Interviewer: A lone tyrosine stands among many charged side chains at this largely helical site on the target, a DUF2508 domain-containing protein from Bacillales.

The target sequence is: MGKKQKIRKKEEERLYQLISRQKEKCQRQEELLAKSIDPSDEVLTQMKMEEAKYRFLLREARRLKKQI

The starting binder, a nanobody, is: QLQLVESGGGLVQAGGSLRLSCTASGRALHMGWFRQGPGKEREFVASITWFEGDTYYADSVKGRFTISRDNAKNTLYLQMNSLKSEDTAVYYCAKIGPDAFDATVIPPGDADVWGKGTRVTVSS

Predicted complex (target, then binder):
Amino acid sequence: MGKKQKIRKKEEERLYQLISRQKEKCQRQEELLAKSIDPSDEVLTQMKMEEAKYRFLLREARRLKKQI
Amino acid sequence: QLQLVESGGGLVQAGGSLRLSCTASGRALHMGWFRQGPGKEREFVASITWFEGDTYYADSVKGRFTISRDNAKNTLYLQMNSLKSEDTAVYYCAKIGPDAFDATVIPPGDADVWGKGTRVTVSS
Repeated sequence: MGKKQKIRKKEEERLYQLISRQKEKCQRQEELLAKSIDPSDEVLTQMKMEEAKYRFLLREARRLKKQI
Repeated sequence: QLQLVESGGGLVQAGGSLRLSCTASGRALHMGWFRQGPGKEREFVASITWFEGDTYYADSVKGRFTISRDNAKNTLYLQMNSLKSEDTAVYYCAKIGPDAFDATVIPPGDADVWGKGTRVTVSS
């Protein structure tokens, strides 16, 4: 395995690890939202940020899959 | 467990309009509508996100259907205009799973929770 190919594989593994962690965060936050009557603006802003990170990571994974 | 109940289906003439509703028993972030026509596989119709309200539509319904939601009421809507006979189907409300966020076409396998469905029949 060449140096460029080894670096690309390592970056793919890092991307999937980030996706898994971010998915868990978003799922926990959705569960908290489901139990909340009136969440604060701070809570909603944090949840929005974590979802935006997750959506970004999913787009990057889809781009990588298309190039393969 | 999250429960989804659709309503508003019925018989309508081609060119007509119909509004579907889906009441959720709790909050769900990414939601959508699917449909299954006679002899066909279930297919994506439209989806909407909770925070930004971003909407996505199947090409076959763009410009005719409008998805919307009322987060205070945990209710999802599908306004269907300019109906055609090919729109005849059972329409399902669904919670979209996390793996399909921002997908422009969502396969049925990426929905986590389904409603019972509501039948729409478009007569010529």

How should I read the comparisons?

Designer: Every structure and binding effect here is computed, not measured. Numbering runs sequentially along each chain, with no antibody scheme. Each design is made from the running best, initially the starting nanobody, and compared with it.

Interviewer: What does T49R do in the binder's second loop?

Designer: It gives a poorer predicted binder. Binder T49 only grazes target R55, and the arginine variant has no reliable pose. One possible reason is that it brings two positive charges together.

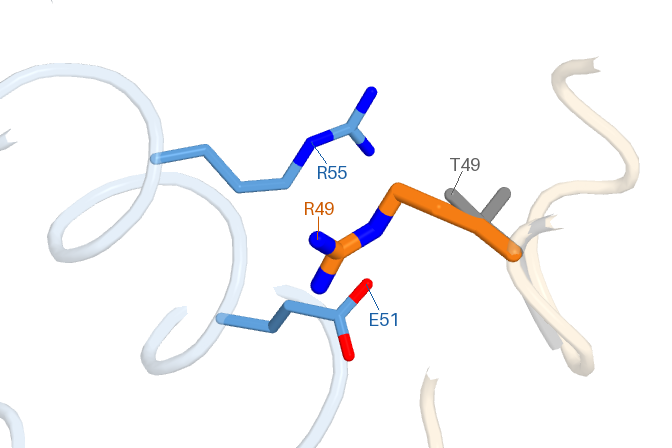
T49R laid onto the earlier pose, with the old side chain gray, the new one orange, and target E51 and R55 blue. Throughout, dashed lines are the polar contacts of just the one model drawn; some don't hold up in repeat predictions, and the text doesn't count them.

Interviewer: What about L29E in the first loop, with A100E in the third?

Designer: That is a large predicted loss. Binder L29 rests against target E30 and makes a backbone hydrogen bond with it, while binder A100 just brushes target R62. The new contacts are uncertain. A glutamate beside target E30 could be repelled, but this design cannot separate the two mutations.

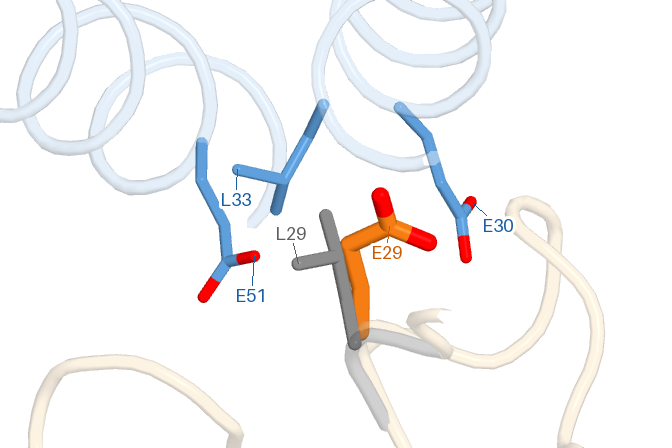
L29E laid onto the earlier pose, with target E30, L33 and E51.

Interviewer: How does D54S fare in the second loop?

Designer: Predicted binding is reduced. Binder D54 forms a salt bridge with target R55, and the serine variant cannot be placed with confidence. Serine can hydrogen-bond but carries no charge, which suggests that polarity alone is not enough here.

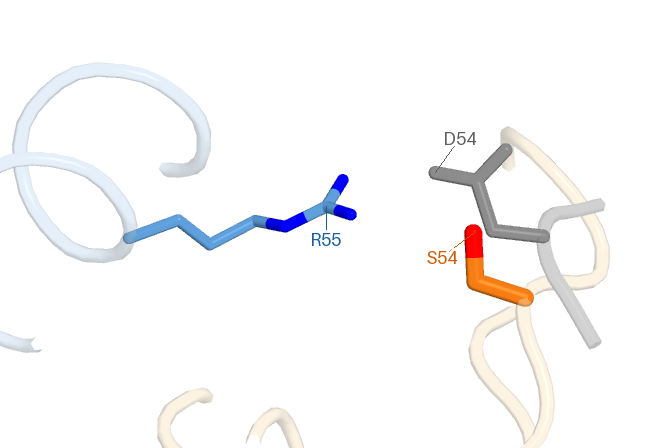
D54S with target R55.

Interviewer: And R27H, in the first loop?

Designer: It scores below the running best. Binder R27 lies against target L33 and hydrogen-bonds to the target backbone at L33, S36 and I37, where a helix gives way to a loop. Histidine's placement is unresolved, but being shorter and mostly neutral, it probably cannot reproduce that network.

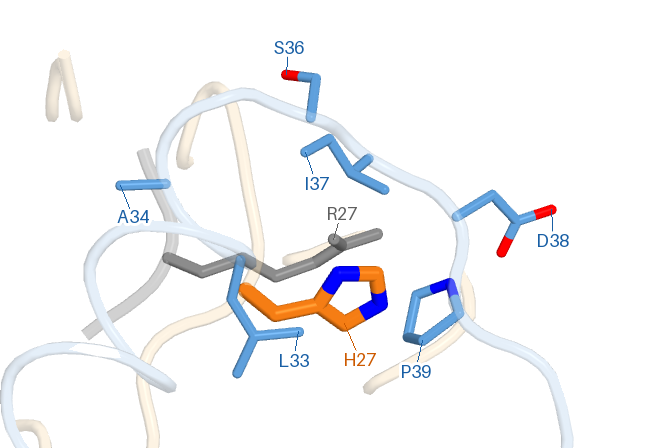
R27H with target L33, A34 and the loop from S36 to P39.

Interviewer: What happens with L29R?

Designer: The result is a predicted loss. It replaces the leucine lying against target E30, and no dependable pose emerges. Arginine might seem a natural partner for that glutamate, but leucine's compact, nonpolar shape may matter more than an opposite charge.

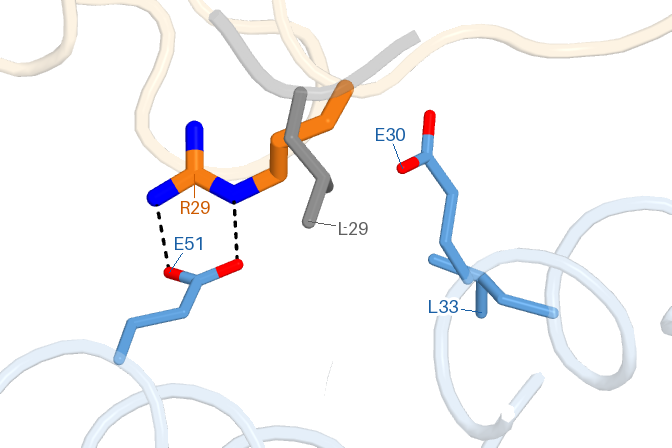
L29R with target E30, L33 and E51.

Interviewer: How does D54W compare?

Designer: It is a poorer predicted binder. Tryptophan can stack against arginine in principle, but there is no trustworthy pose to show it doing so with target R55. As with serine, giving up aspartate's salt bridge is a plausible cost.

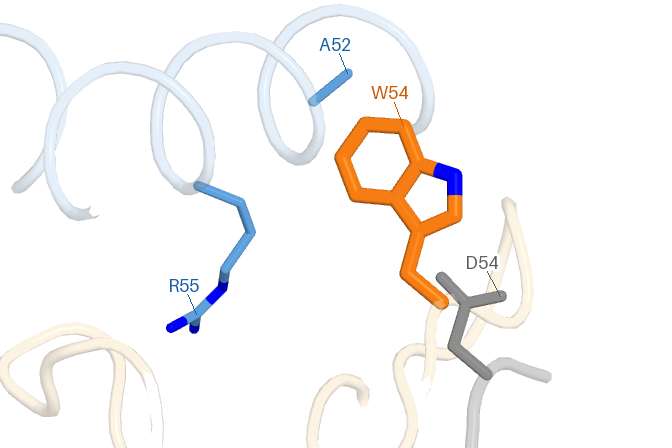
D54W with target A52 and R55.

Interviewer: What about P98D, in the third loop?

Designer: Predicted binding is sharply reduced. Binder P98 nestles against target K23 and Y54, the lone tyrosine, and makes a backbone hydrogen bond with the latter. Aspartate's contacts are unknown. I infer that a charged group, which is costly to strip of water, suits this spot badly even with a lysine nearby.

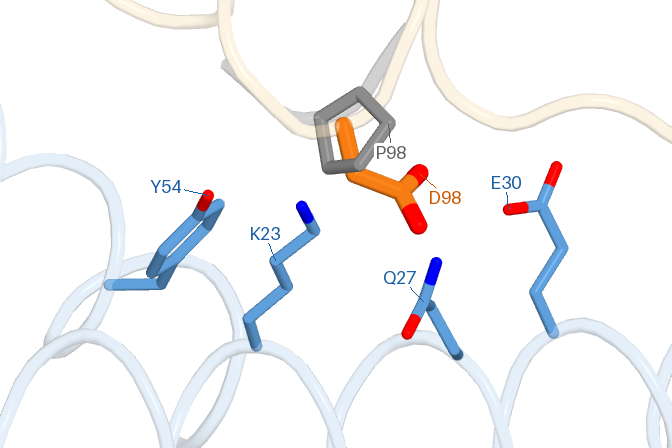
P98D laid onto the earlier pose, with target K23, Q27, E30 and Y54.

Interviewer: And E52F together with D102W?

Designer: The pair scores below the running best. Binder E52 forms a salt bridge with target K48, and binder D102 forms them with target R55 and R59. The variant's arrangement is unclear, but aromatic rings cannot keep those charge pairs. That may explain the loss, though neither mutation can be singled out.

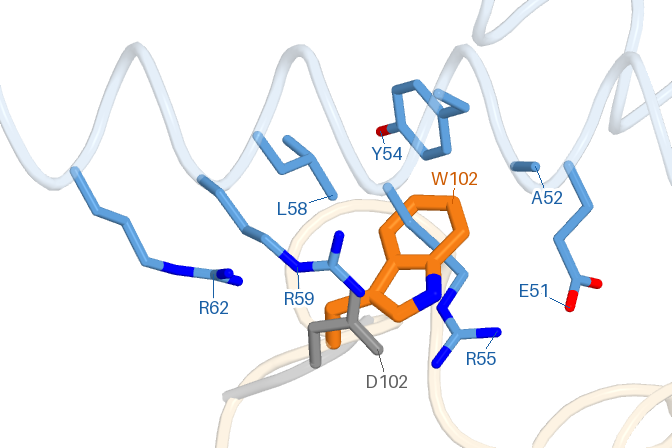
D102W laid onto the earlier pose, with target residues including R55, L58, R59 and R62.

Interviewer: What does D54G do?

Designer: It brings a predicted loss. Glycine removes the side chain that pairs with target R55, and the complex is too uncertain to read. Serine, tryptophan and glycine differ greatly in size, so the missing negative charge is the simplest shared explanation.

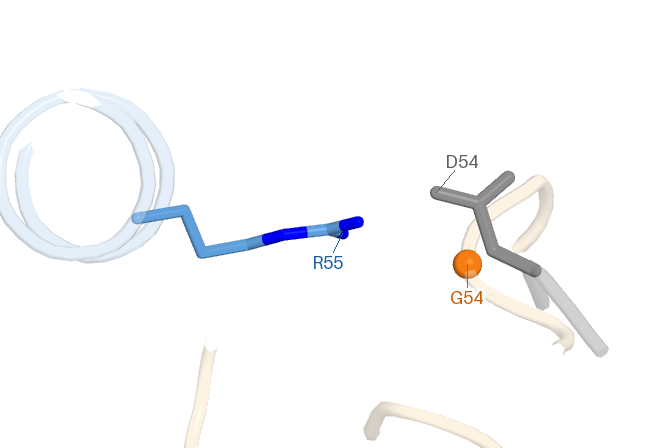
D54G with target R55.

Interviewer: How about R27F with F51S?

Designer: Predicted binding is reduced. Phenylalanine lacks the groups that binder R27 uses to hydrogen-bond to the target backbone. Serine offers little to replace the ring of binder F51, which lies across target L44, M47, K48 and E51. Without a reliable pose or separate variants, either or both could be responsible.

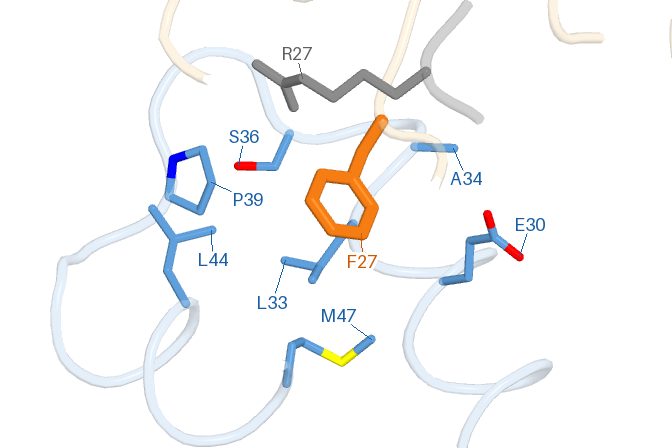
R27F with target residues including L33, A34, S36 and P39.

Interviewer: And R27I?

Designer: This is a poorer predicted binder, so the start remains the running best. Isoleucine might keep a nonpolar contact with target L33, though its position is unsettled, but its side chain cannot hydrogen-bond. Taken with histidine, this suggests that arginine's reach and charged tip both count.

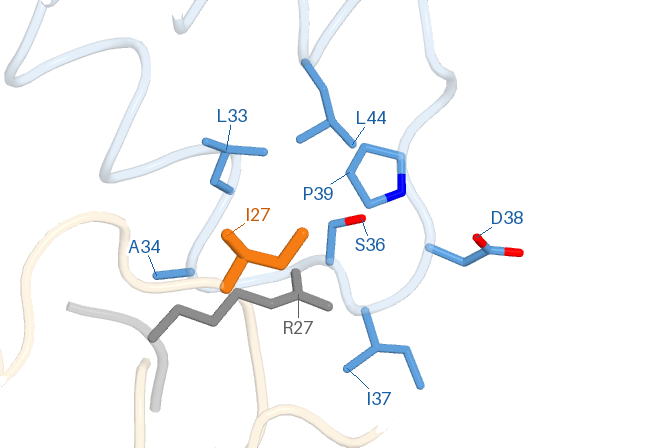
R27I with target L33, A34, L44 and the loop from S36 to P39.

Interviewer: What happens with W50L, in the second loop?

Designer: It is a large predicted gain and becomes the running best. Binder W50 contacts target L33 and L44, whereas leucine keeps only L33. Binder R27 gains a salt bridge with target D38 and a backbone-to-backbone hydrogen bond with target L33, giving up its earlier bonds to the backbone of L33 and S36. Binder L29 loses its backbone hydrogen bond to target E30. Perhaps the smaller side chain lets the neighboring loop settle more comfortably, even though it touches less of the target itself.

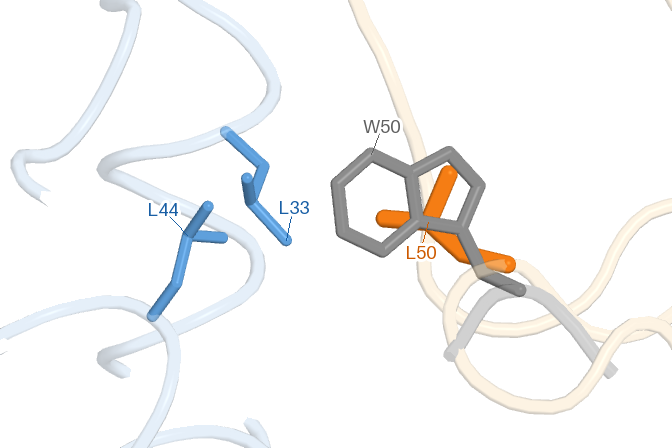
W50L with target L33 and L44.

Interviewer: What does H30Q do in the first loop?

Designer: Predicted binding is improved, and the mutation is carried forward with W50L. The histidine has no consistent target contact, and glutamine only skims target E30, so the effect is probably indirect. Binder L29 regains its backbone hydrogen bond to target E30, binder P98 meets target Q27, and binder F101 meets target L58. Meanwhile, target R55 loses its salt bridges with binder D54 and D102 and a hydrogen bond with binder Y56, so those particular pairings appear dispensable in this design.

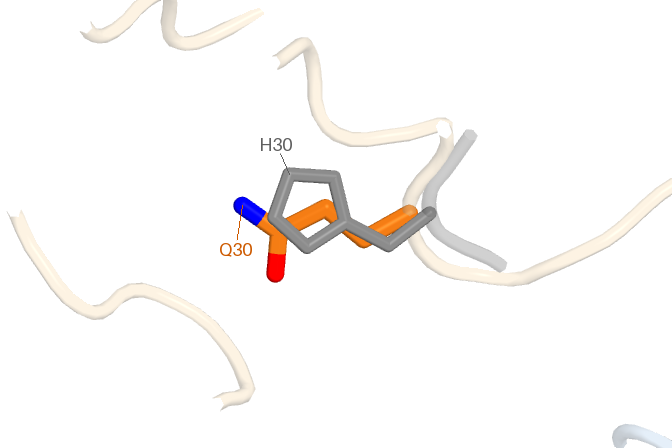
H30Q, with no target residue close enough to be drawn.

Interviewer: And P108A, in the third loop?

Designer: Predicted binding is essentially unchanged, and the running best stays as it is. Neither proline nor alanine makes a lasting contact with the target, which fits a position outside the interface.

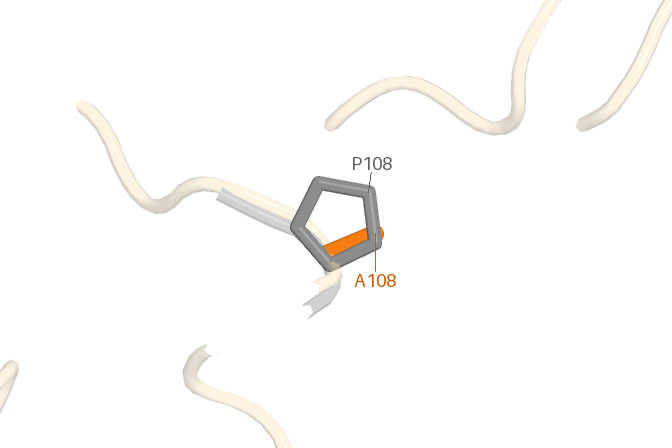
P108A, with no target residue near enough to show.

Interviewer: How does L50I compare?

Designer: It scores about level with the running best, so leucine stays. Leucine sits against target L33, while isoleucine touches it only lightly. Since both do similarly, avoiding tryptophan's bulk may matter more than the exact fit against that residue.

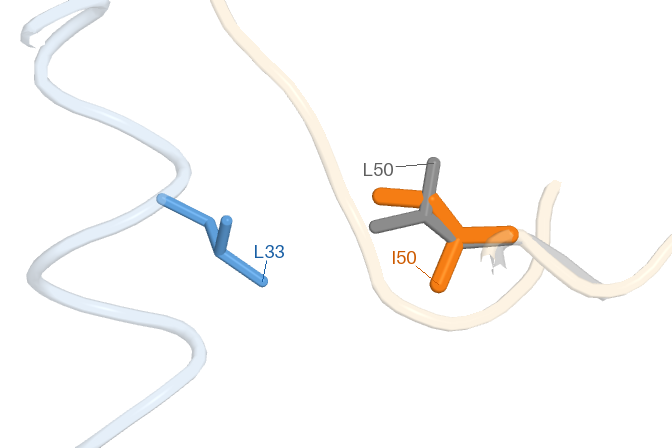
L50I with target L33.

Interviewer: What about K95N with I96Y, at the base of the third loop?

Designer: That design scores far below the running best. Binder K95 presses against target E30 and forms a salt bridge with it, while binder I96 makes only glancing contact there. The variant has no credible pose. Asparagine removes the positive charge and tyrosine adds bulk, and either could contribute.

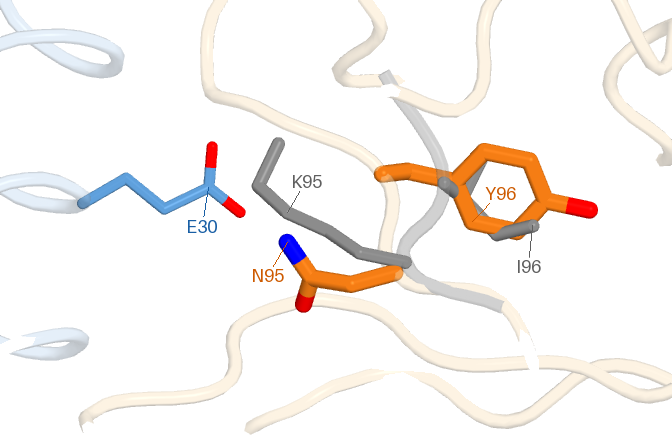
K95N and I96Y laid onto the earlier pose, with target E30.

Interviewer: And P98L together with P108A?

Designer: This is a better predicted binder, and both mutations enter the running best. Binder P98 touches target K23 and Q27. Leucine keeps those contacts and the backbone hydrogen bond to target Y54, and also fits against target C26, E30 and Y54. Binder position 108 still makes no steady contact, and P108A alone is neutral, so P98L probably supplies the gain by filling space with a nonpolar side chain. That also fits the loss with aspartate. Elsewhere, binder L29 now meets target E51, and binder E52 leans on target R55, although it comes close to the like charge of target E51.

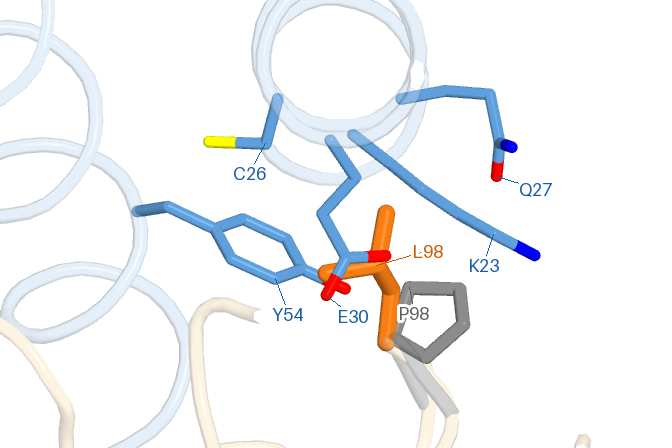
P98L with target K23, C26, Q27, E30 and Y54.

Interviewer: Which design is best overall?

Designer: The one carrying H30Q, W50L, P98L and P108A. It is a far better predicted binder than the start, and its interface is modelled with confidence.

Its sequence is: QLQLVESGGGLVQAGGSLRLSCTASGRALQMGWFRQGPGKEREFVASITLFEGDTYYADSVKGRFTISRDNAKNTLYLQMNSLKSEDTAVYYCAKIGLDAFDATVIPAGDADVWGKGTRVTVSS

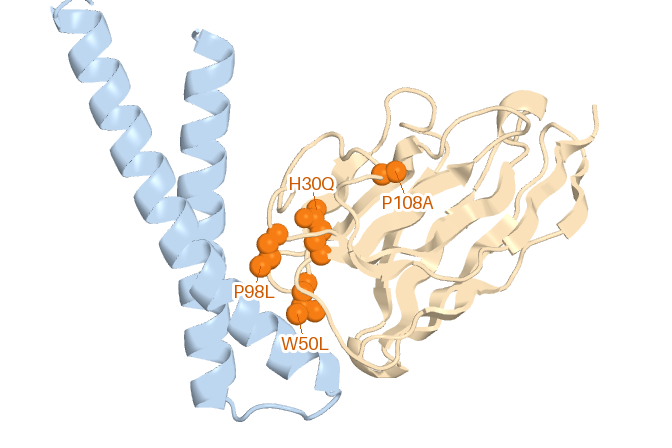
The whole final complex, with the target pale blue, the binder pale orange and side chains that differ from the start as orange spheres.

Interviewer: So what does this target want from a binder?

Designer: The predictions favor nonpolar side chains against its helices, surrounded by complementary charges. Leucine suits binder position 29, against target C26, E30, L33 and E51, and position 98, beside target Y54. Binder position 50 prefers leucine or isoleucine near target L33. Binder F51 and F101 cover the target helix from M47 to L58, though neither is mutated alone, and glutamine is favored over histidine at binder position 30.

Among the charges, the predictions favor binder R27 near target D38, and binder K95 opposite target E30. Acidic residues face the target's basic ones: in the final model, binder E52 pairs with target R55, binder D54 and D102 with target R59, and binder D99 with target K23. Of these charged binder residues, only R27 and D54 are backed by single mutations.

On the binder, the predictions argue against tryptophan at 50, arginine at 29 or 49, aspartate at 98, and trading away the charges at 27 and 54.